An exposed β-strand edge poses two chemical problems at once: its backbone needs hydrogen-bond partners, and the nonpolar side chains beside it need cover. The site on this target, an FHA domain-containing protein from Cyanophyceae, was such an edge, and the starting 63-residue minibinder met it with a strand and a helix. Every structure here, and every gain, loss or tie, was computed rather than measured.

Target: MADYSRVWATQTRRCSHPDRQWTIGRQKDCSIILRDRYVSRVHAVINSFLFANQPLYFIADYHSRNGTLINGLLIRHSTLLHHEDVIGIGRALLVFYYPEMFNEIDASMLSQLNKVSTSSVPWVG

Starting binder: FSEKEFRRIARRLKRIARRYHKVLKKELGEEAKIPMMLYAEIEGDEIVVYDYNEEGNSSKVPQ

The two are predicted to dock like this:
Amino acid sequence: MADYSRVWATQTRRCSHPDRQWTIGRQKDCSIILRDRYVSRVHAVINSFLFANQPLYFIADYHSRNGTLINGLLIRHSTLLHHEDVIGIGRALLVFYYPEMFNEIDASMLSQLNKVSTSSVPWVG
Amino acid sequence: FSEKEFRRIARRLKRIARRYHKVLKKELGEEAKIPMMLYAEIEGDEIVVYDYNEEGNSSKVPQ
Repeated sequence: MADYSRVWATQTRRCSHPDRQWTIGRQKDCSIILRDRYVSRVHAVINSFLFANQPLYFIADYHSRNGTLINGLLIRHSTLLHHEDVIGIGRALLVFYYPEMFNEIDASMLSQLNKVSTSSVPWVG
Repeated sequence: FSEKEFRRIARRLKRIARRYHKVLKKELGEEAKIPMMLYAEIEGDEIVVYDYNEEGNSSKVPQ
């Protein structure tokens, strides 16, 4: 029995491990398994951190062959995931859906967080 | 993907995510505030969308 919402809610809401890490890749051990030959075995990593008691999620490319895209732009650094960001990995597209993200973070905190994360590489296709 | 194809698929994914979130909100209430990850695979002319849990299990999202 696979209950997506129960598993997500339990683990993300109980942030007892502030440096929790999730992997995306072709390898069977990955947290998100993509069966695409253009996806590396461990392609990308998502780390979560608590900020003002709210989990925020950062994605980084893990030395993949084809790179990791956010909203069509190749990332070079750990990058903060925003609500409705589109992640490109191989031929797969993933959407990060976090509608309550901005309801709990004021504008000044978000400005500071944006200074830490960058995405500046043009789209390649 | 070309840039044009990427944008088209991304818009469709976002629409599907919004519809699916409305369903989750009705079923789960406050637990629907937890982020979710939806992914799409292209099979010919079709887009198939899945959600994912932390244990690697996935299920198809109604389109």

## Candidate 1: L38Y and D51V

Leu38, on the binder's first strand, made a backbone hydrogen bond with target Val95 and lay against it. Asp51, on the second strand, grazed target Tyr4. After L38Y and D51V, the binder was predicted to bind far more tightly, and both mutations were carried forward. In a shifted pose, Tyr38 kept the backbone bond and met target Tyr97, while Val51 had no steady partner. Aromatic packing or removal of a charge could have helped, but the two were not separated.

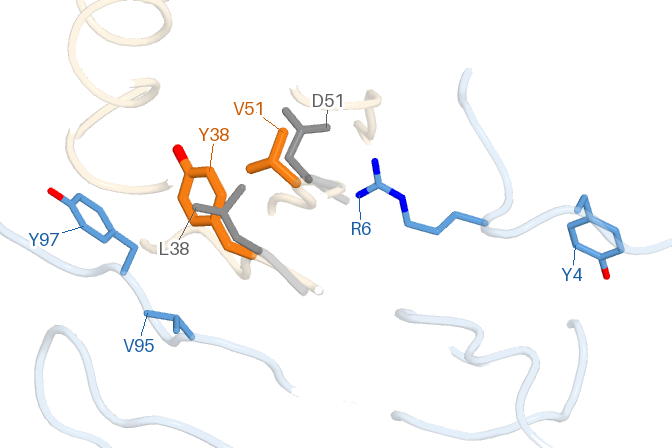
L38Y and D51V, with old side chains gray, new ones orange, and target Tyr4, Arg6, Val95 and Tyr97 blue. In every panel, a dashed line is a polar contact in that particular model; the text goes by what most predictions agree on, which may be fewer bonds.

## Candidate 2: S58L

Ser58, on the binder's third strand, had no lasting target contact. With S58L, predicted affinity roughly matched the best design so far, and the mutation was not kept. Leucine found no partner either, so its nonpolar surface presumably went unused.

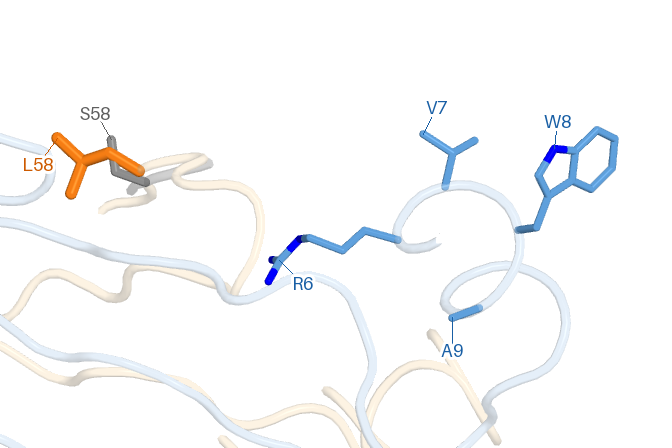
S58L with target Arg6, Val7, Trp8 and Ala9.

## Candidate 3: H21Y and Y39F

His21 on the binder's helix touched target Tyr97 and Pro99; Tyr39 on its first strand covered target Leu34, Ala92 and Leu94. H21Y with Y39F was expected to render the binder far less potent. Tyr21 kept both neighbours, but Phe39 retained only Leu94. Either the missing hydroxyl or the larger ring at 21 may have disturbed the fit.

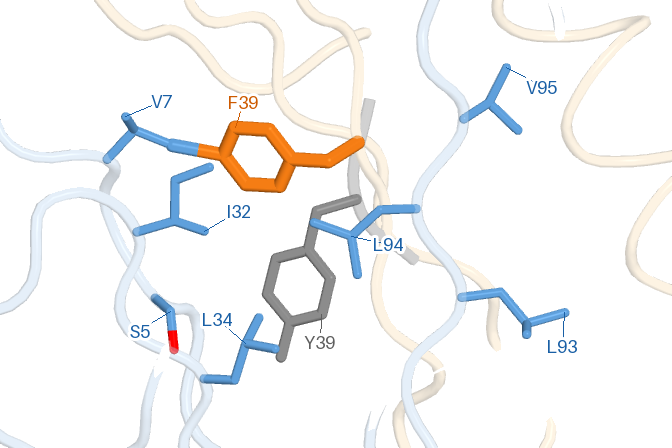
Y39F with target residues including Ile32, Leu34 and Leu94.

## Candidate 4: Y38M and K60F

Binder Tyr38 paired with target Val95 and leaned on Tyr97, while third-strand Lys60 had no steady contact. Y38M and K60F made predicted binding much worse. The pose moved, and Phe60 reached target Ala9; Met38 kept the backbone bond but lost Tyr97. That suggested value in a ring at 38, though K60F could share the blame.

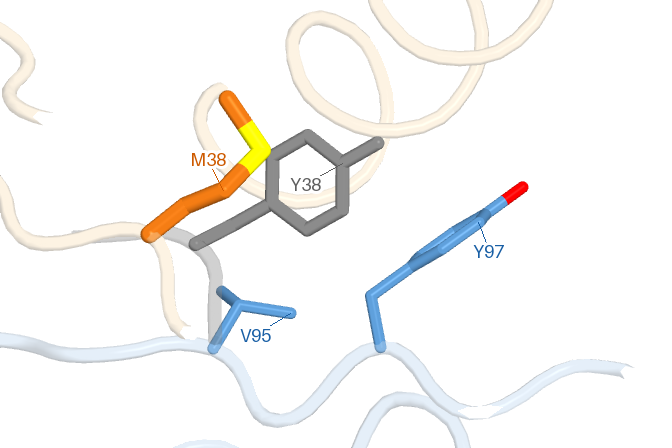
Y38M with target Val95 and Tyr97.

## Candidate 5: M36V

Met36, on the binder's first strand, formed a backbone hydrogen bond with target Tyr97. Relative to the best design so far, M36V gave a poorer predicted binder. The bond survived, although binder Tyr39 lost target Ala92. A shorter side chain may have supported the local packing less well.

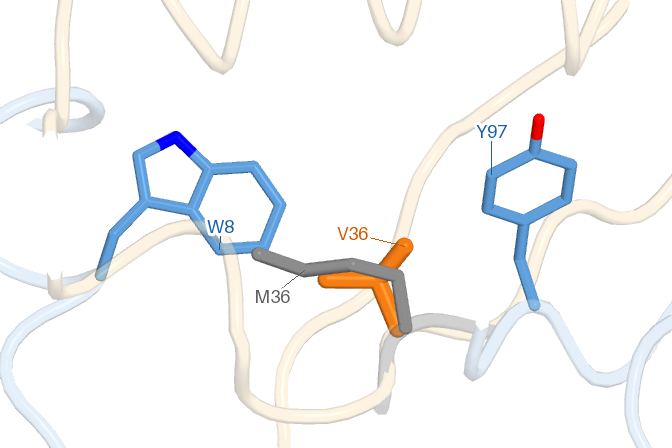
M36V with target Trp8 and Tyr97.

## Candidate 6: L13F

Leu13 on the binder's helix rested against target Leu94 and Val95. After L13F, the binder was predicted to bind far more loosely. Phe13 added target Leu93, but binder Ala17 lost target Tyr97, and binder Lys14 traded target Val95 for Val86. The ring probably wedged the helix out of its seat.

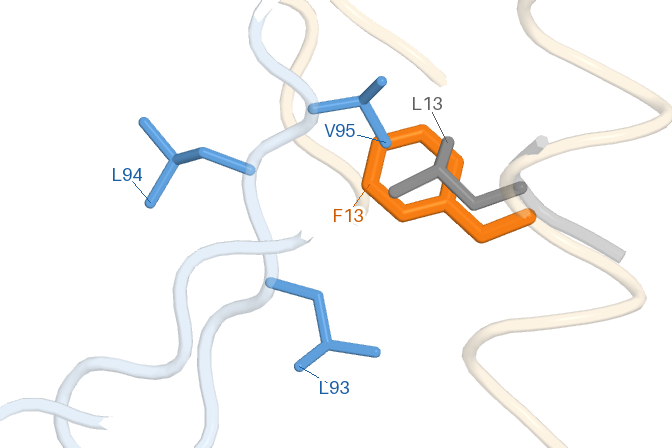
L13F with target Leu93, Leu94 and Val95.

## Candidate 7: F6Y and R18A

On the binder's helix, Phe6 touched target Asn71, Gly72, Val86 and Leu93, and Arg18 formed a salt bridge with target Glu84 while lying against Tyr97. The F6Y and R18A variant had about the same computed affinity and was not adopted. Tyr6 kept Val86 and Leu93, and Ala18 merely brushed Tyr97. Unless the mutations offset each other, the lost salt bridge was probably worth little.

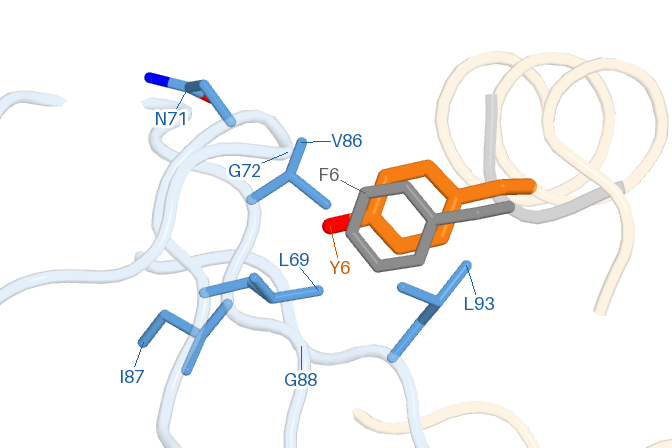
F6Y with target residues including Asn71, Gly72, Val86 and Leu93.

## Candidate 8: V51K

Binder Val51 had no persistent contact with the target. V51K was predicted to render the binder far less potent. Lys51 had none either, but binder Met37 and Glu54 both lost target Trp22, and Glu54 lost its hydrogen bond to target Tyr57. With aspartate also present in a weaker design, this position seemed to dislike charge.

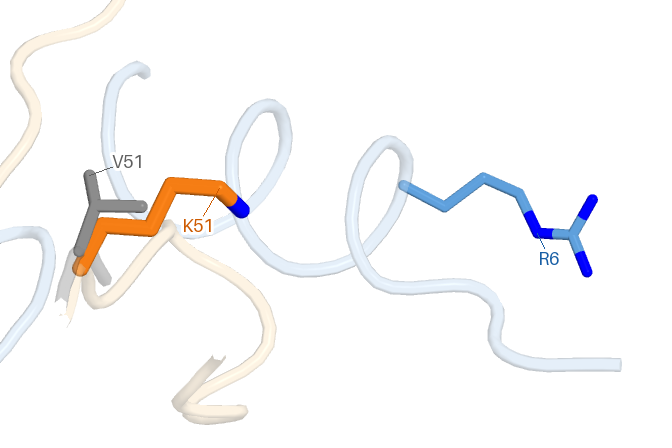
V51K with target Arg6.

## Candidate 9: M36G and E54W

Binder Met36 paired with target Tyr97. Glu54, in a binder loop, engaged the target through a salt bridge to Arg20, packing against Trp22 and a hydrogen bond to Tyr57. M36G and E54W made modelled binding far worse. In an altered pose, Gly36 kept its backbone bond, and Trp54 gained one to target Cys15 and kept Trp22, but lost Arg20 and Tyr57. Glycine may have loosened the strand, or those polar contacts may have mattered.

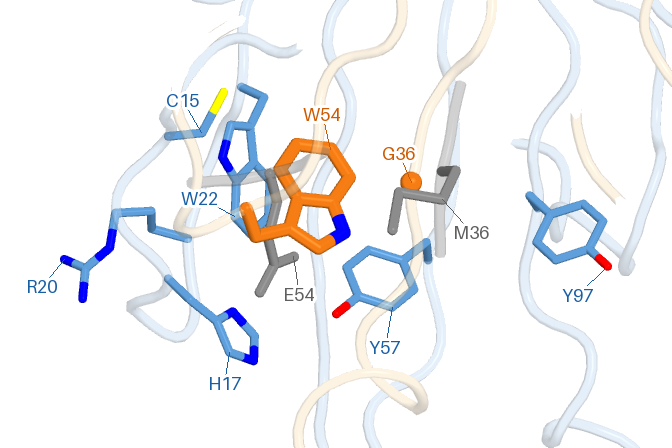
E54W and M36G with target residues including Cys15, Arg20, Trp22, Tyr57 and Tyr97.

## Candidate 10: E55K

Glu55, in the same binder loop, had no steady target partner. Relative to the best design so far, E55K made a far better predicted binder and was carried forward. Lys55 also lacked a partner, but the pose shifted: binder Tyr39 reached target Ile32, and binder Tyr52 reached target Trp22 and Ser31. Reversing a charge beside binder Glu54 may have eased repulsion within the loop, though no direct contact explained the gain.

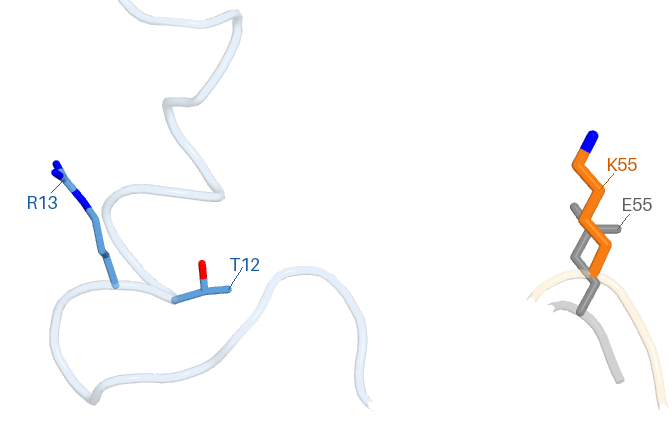
E55K with target Thr12 and Arg13.

## Candidate 11: E3K and E54A

Glu3 on the binder's helix touched target Trp123, and binder Glu54 still held target Arg20, Trp22 and Tyr57. After E3K and E54A, the binder was expected to bind more loosely. Lys3 lost its contact and Ala54 kept only Trp22. This again hinted at a useful carboxylate at 54, without isolating it.

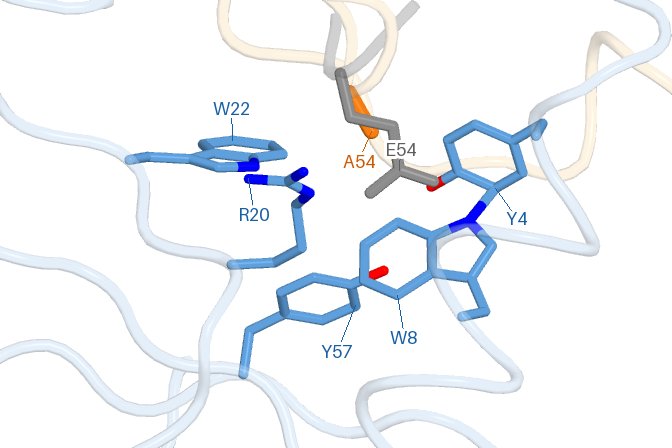
E54A with target residues including Arg20, Trp22 and Tyr57.

## Candidate 12: F6E and Y39V

Binder Phe6 lay across target Asn71, Gly72, Val86 and Leu93, and binder Tyr39 across target Ile32, Leu34 and Leu94. With F6E and Y39V, predicted affinity increased, and this became the best design so far. Glu6 kept only Leu93 and Val39 only Leu94, but the binder resettled, bringing its Glu27 onto target Val7 and its Leu28 onto target Val7 and Trp8. Shedding bulk at either position may have allowed that seating.

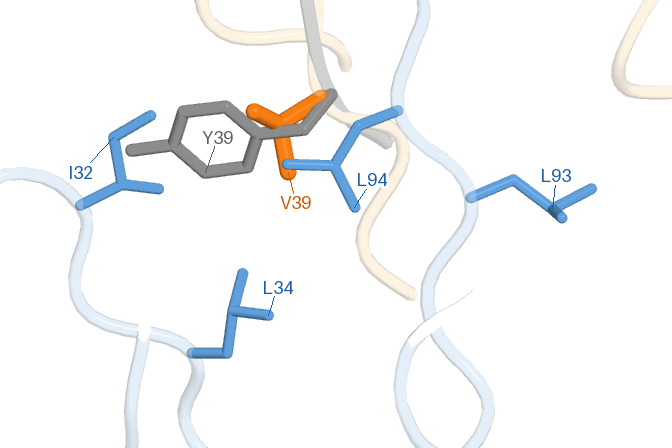
Y39V with target Ile32, Leu34, Leu93 and Leu94, the old binder laid onto the new pose.

## Candidate 13: L28W and Y38F

Leu28 on the binder's helix nestled among target Tyr4, Val7 and Trp8; binder Tyr38 still met target Val95 and Tyr97. L28W with Y38F was computed to render the binder far less potent. Phe38 kept its contacts, whereas the pose changed and Trp28 had no stable partner. Tryptophan was probably too large there, although a cost from losing the hydroxyl could not be excluded.

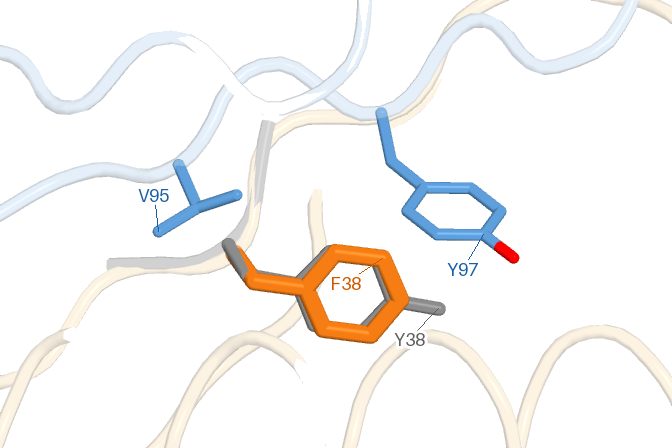
Y38F with target Val95 and Tyr97.

## Candidate 14: F1W

Phe1, at the binder's amino terminus, only skimmed target Arg91. F1W made little difference to predicted binding and was not retained. Trp1 lay against Arg91 and hydrogen-bonded to its backbone, while binder Val51 lost target Trp8. Contacts from a presumably mobile terminus may have been worth little.

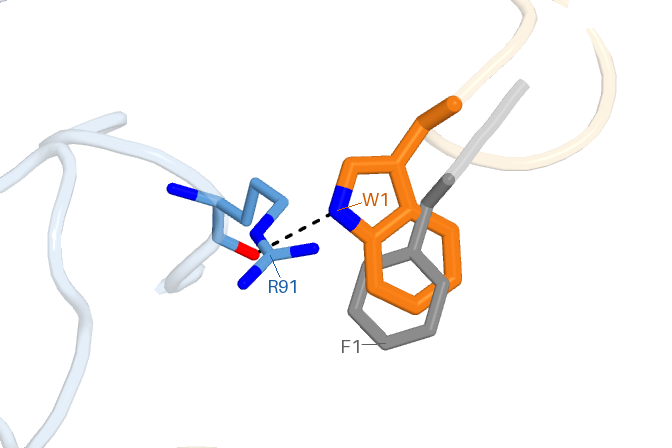
F1W with target Arg91.

## Candidate 15: R18K and E27D

On the binder's helix, Arg18 engaged target Glu84 and Tyr97, and Glu27 touched target Arg6 and Val7. R18K with E27D gave a roughly equivalent predicted binder, so the best design so far stood. Lys18 lost the salt bridge and hardly reached Tyr97; Asp27 kept Val7. The bridge again looked dispensable, perhaps because water competes well for surface charges.

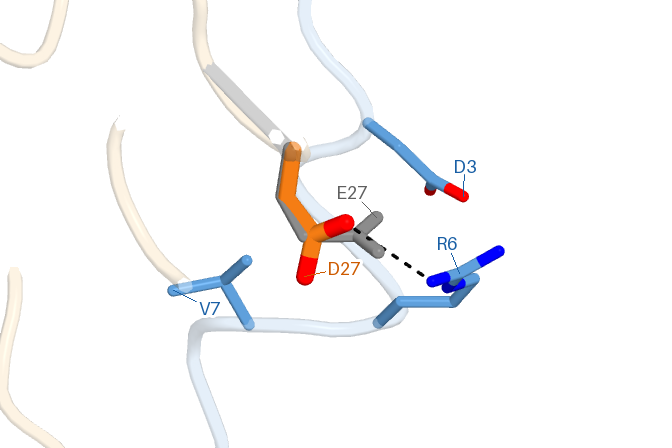
E27D with target Asp3, Arg6 and Val7.

## Candidate 16: A40R and E41V

On the binder's first strand, Ala40 made a backbone hydrogen bond with target Leu93, and Glu41 lightly touched target Ile33, Leu34 and Arg35. After A40R and E41V, the binder was predicted to bind far more loosely. Arg40 left Leu93 for target Tyr97, while Val41 paired with Tyr97 and touched target Tyr57 and Phe96. The strand had apparently slipped out of register, possibly because arginine could not fit alanine's place.

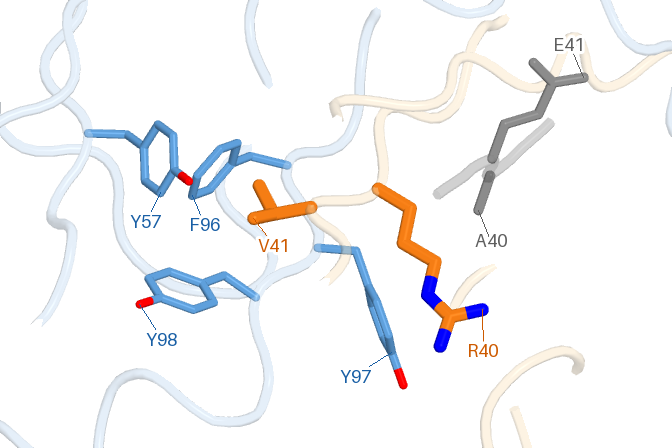
E41V and A40R with target Tyr57, Phe96, Tyr97 and Tyr98, the old binder laid onto the new pose.

## Candidate 17: P35F and V39L

Binder Pro35, in the loop before the first strand, sat against target Tyr57, Phe96 and Tyr98; binder Val39 touched target Leu94. With P35F and V39L, computed affinity fell sharply. Phe35 added target Trp22 and Leu39 added target Leu34, but binder Met37 lost Trp22. Extra bulk may have displaced useful packing, or the loop may have needed proline's rigidity.

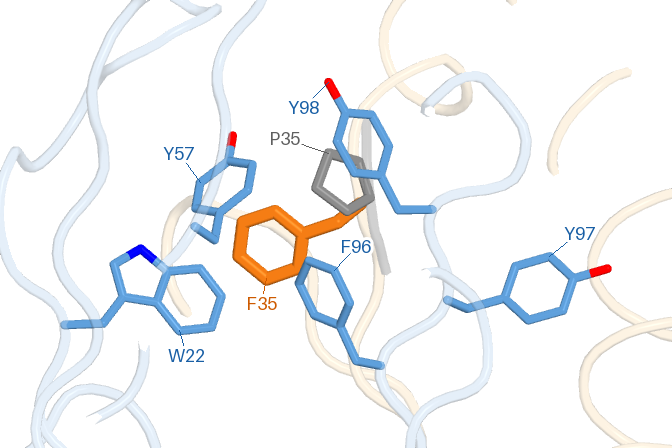
P35F with target Trp22, Tyr57, Phe96, Tyr97 and Tyr98.

## What this target wants

Candidate 12 ranked best overall. Carrying F6E, L38Y, Y39V, D51V and E55K, it had a confidently modelled interface and was predicted to bind far better than the start.

Final binder: FSEKEERRIARRLKRIARRYHKVLKKELGEEAKIPMMYVAEIEGDEIVVYVYNEKGNSSKVPQ

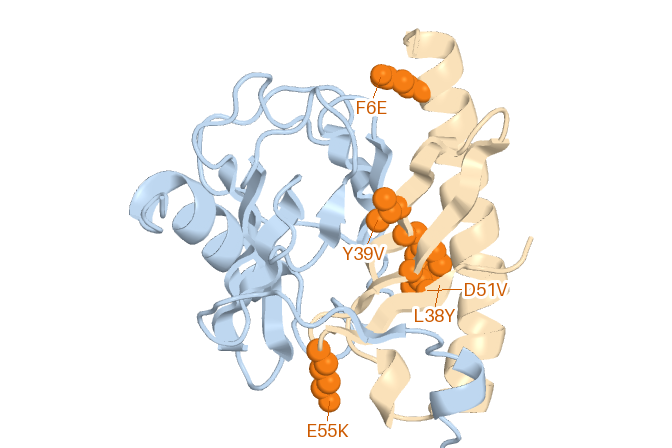
The final complex, with the target pale blue, the binder pale orange and side chains differing from the start as orange spheres.

The predictions favored a binder strand paired through positions 36, 38 and 40 with target Tyr97, Val95 and Leu93. The best arrangement had proline at 35, methionine at 36, tyrosine at 38 and small side chains at 39 and 40, with binder Met37 among target Trp22, Ile32, Ile87, Leu94 and Phe96. On the helix, they favored leucine at 13 and 28, against target Val95 and the patch around Val7 respectively. Elsewhere on the binder they favored valine at 51, glutamate at 54 and lysine at 55, while positions 1, 18 and 58 tolerated the changes tried.

Several of these preferences rested on paired mutations. The clearest things to avoid were phenylalanine at 13, valine at 36 and lysine at 51; more tentatively, the predictions disfavored added bulk at 28, 35 and 40.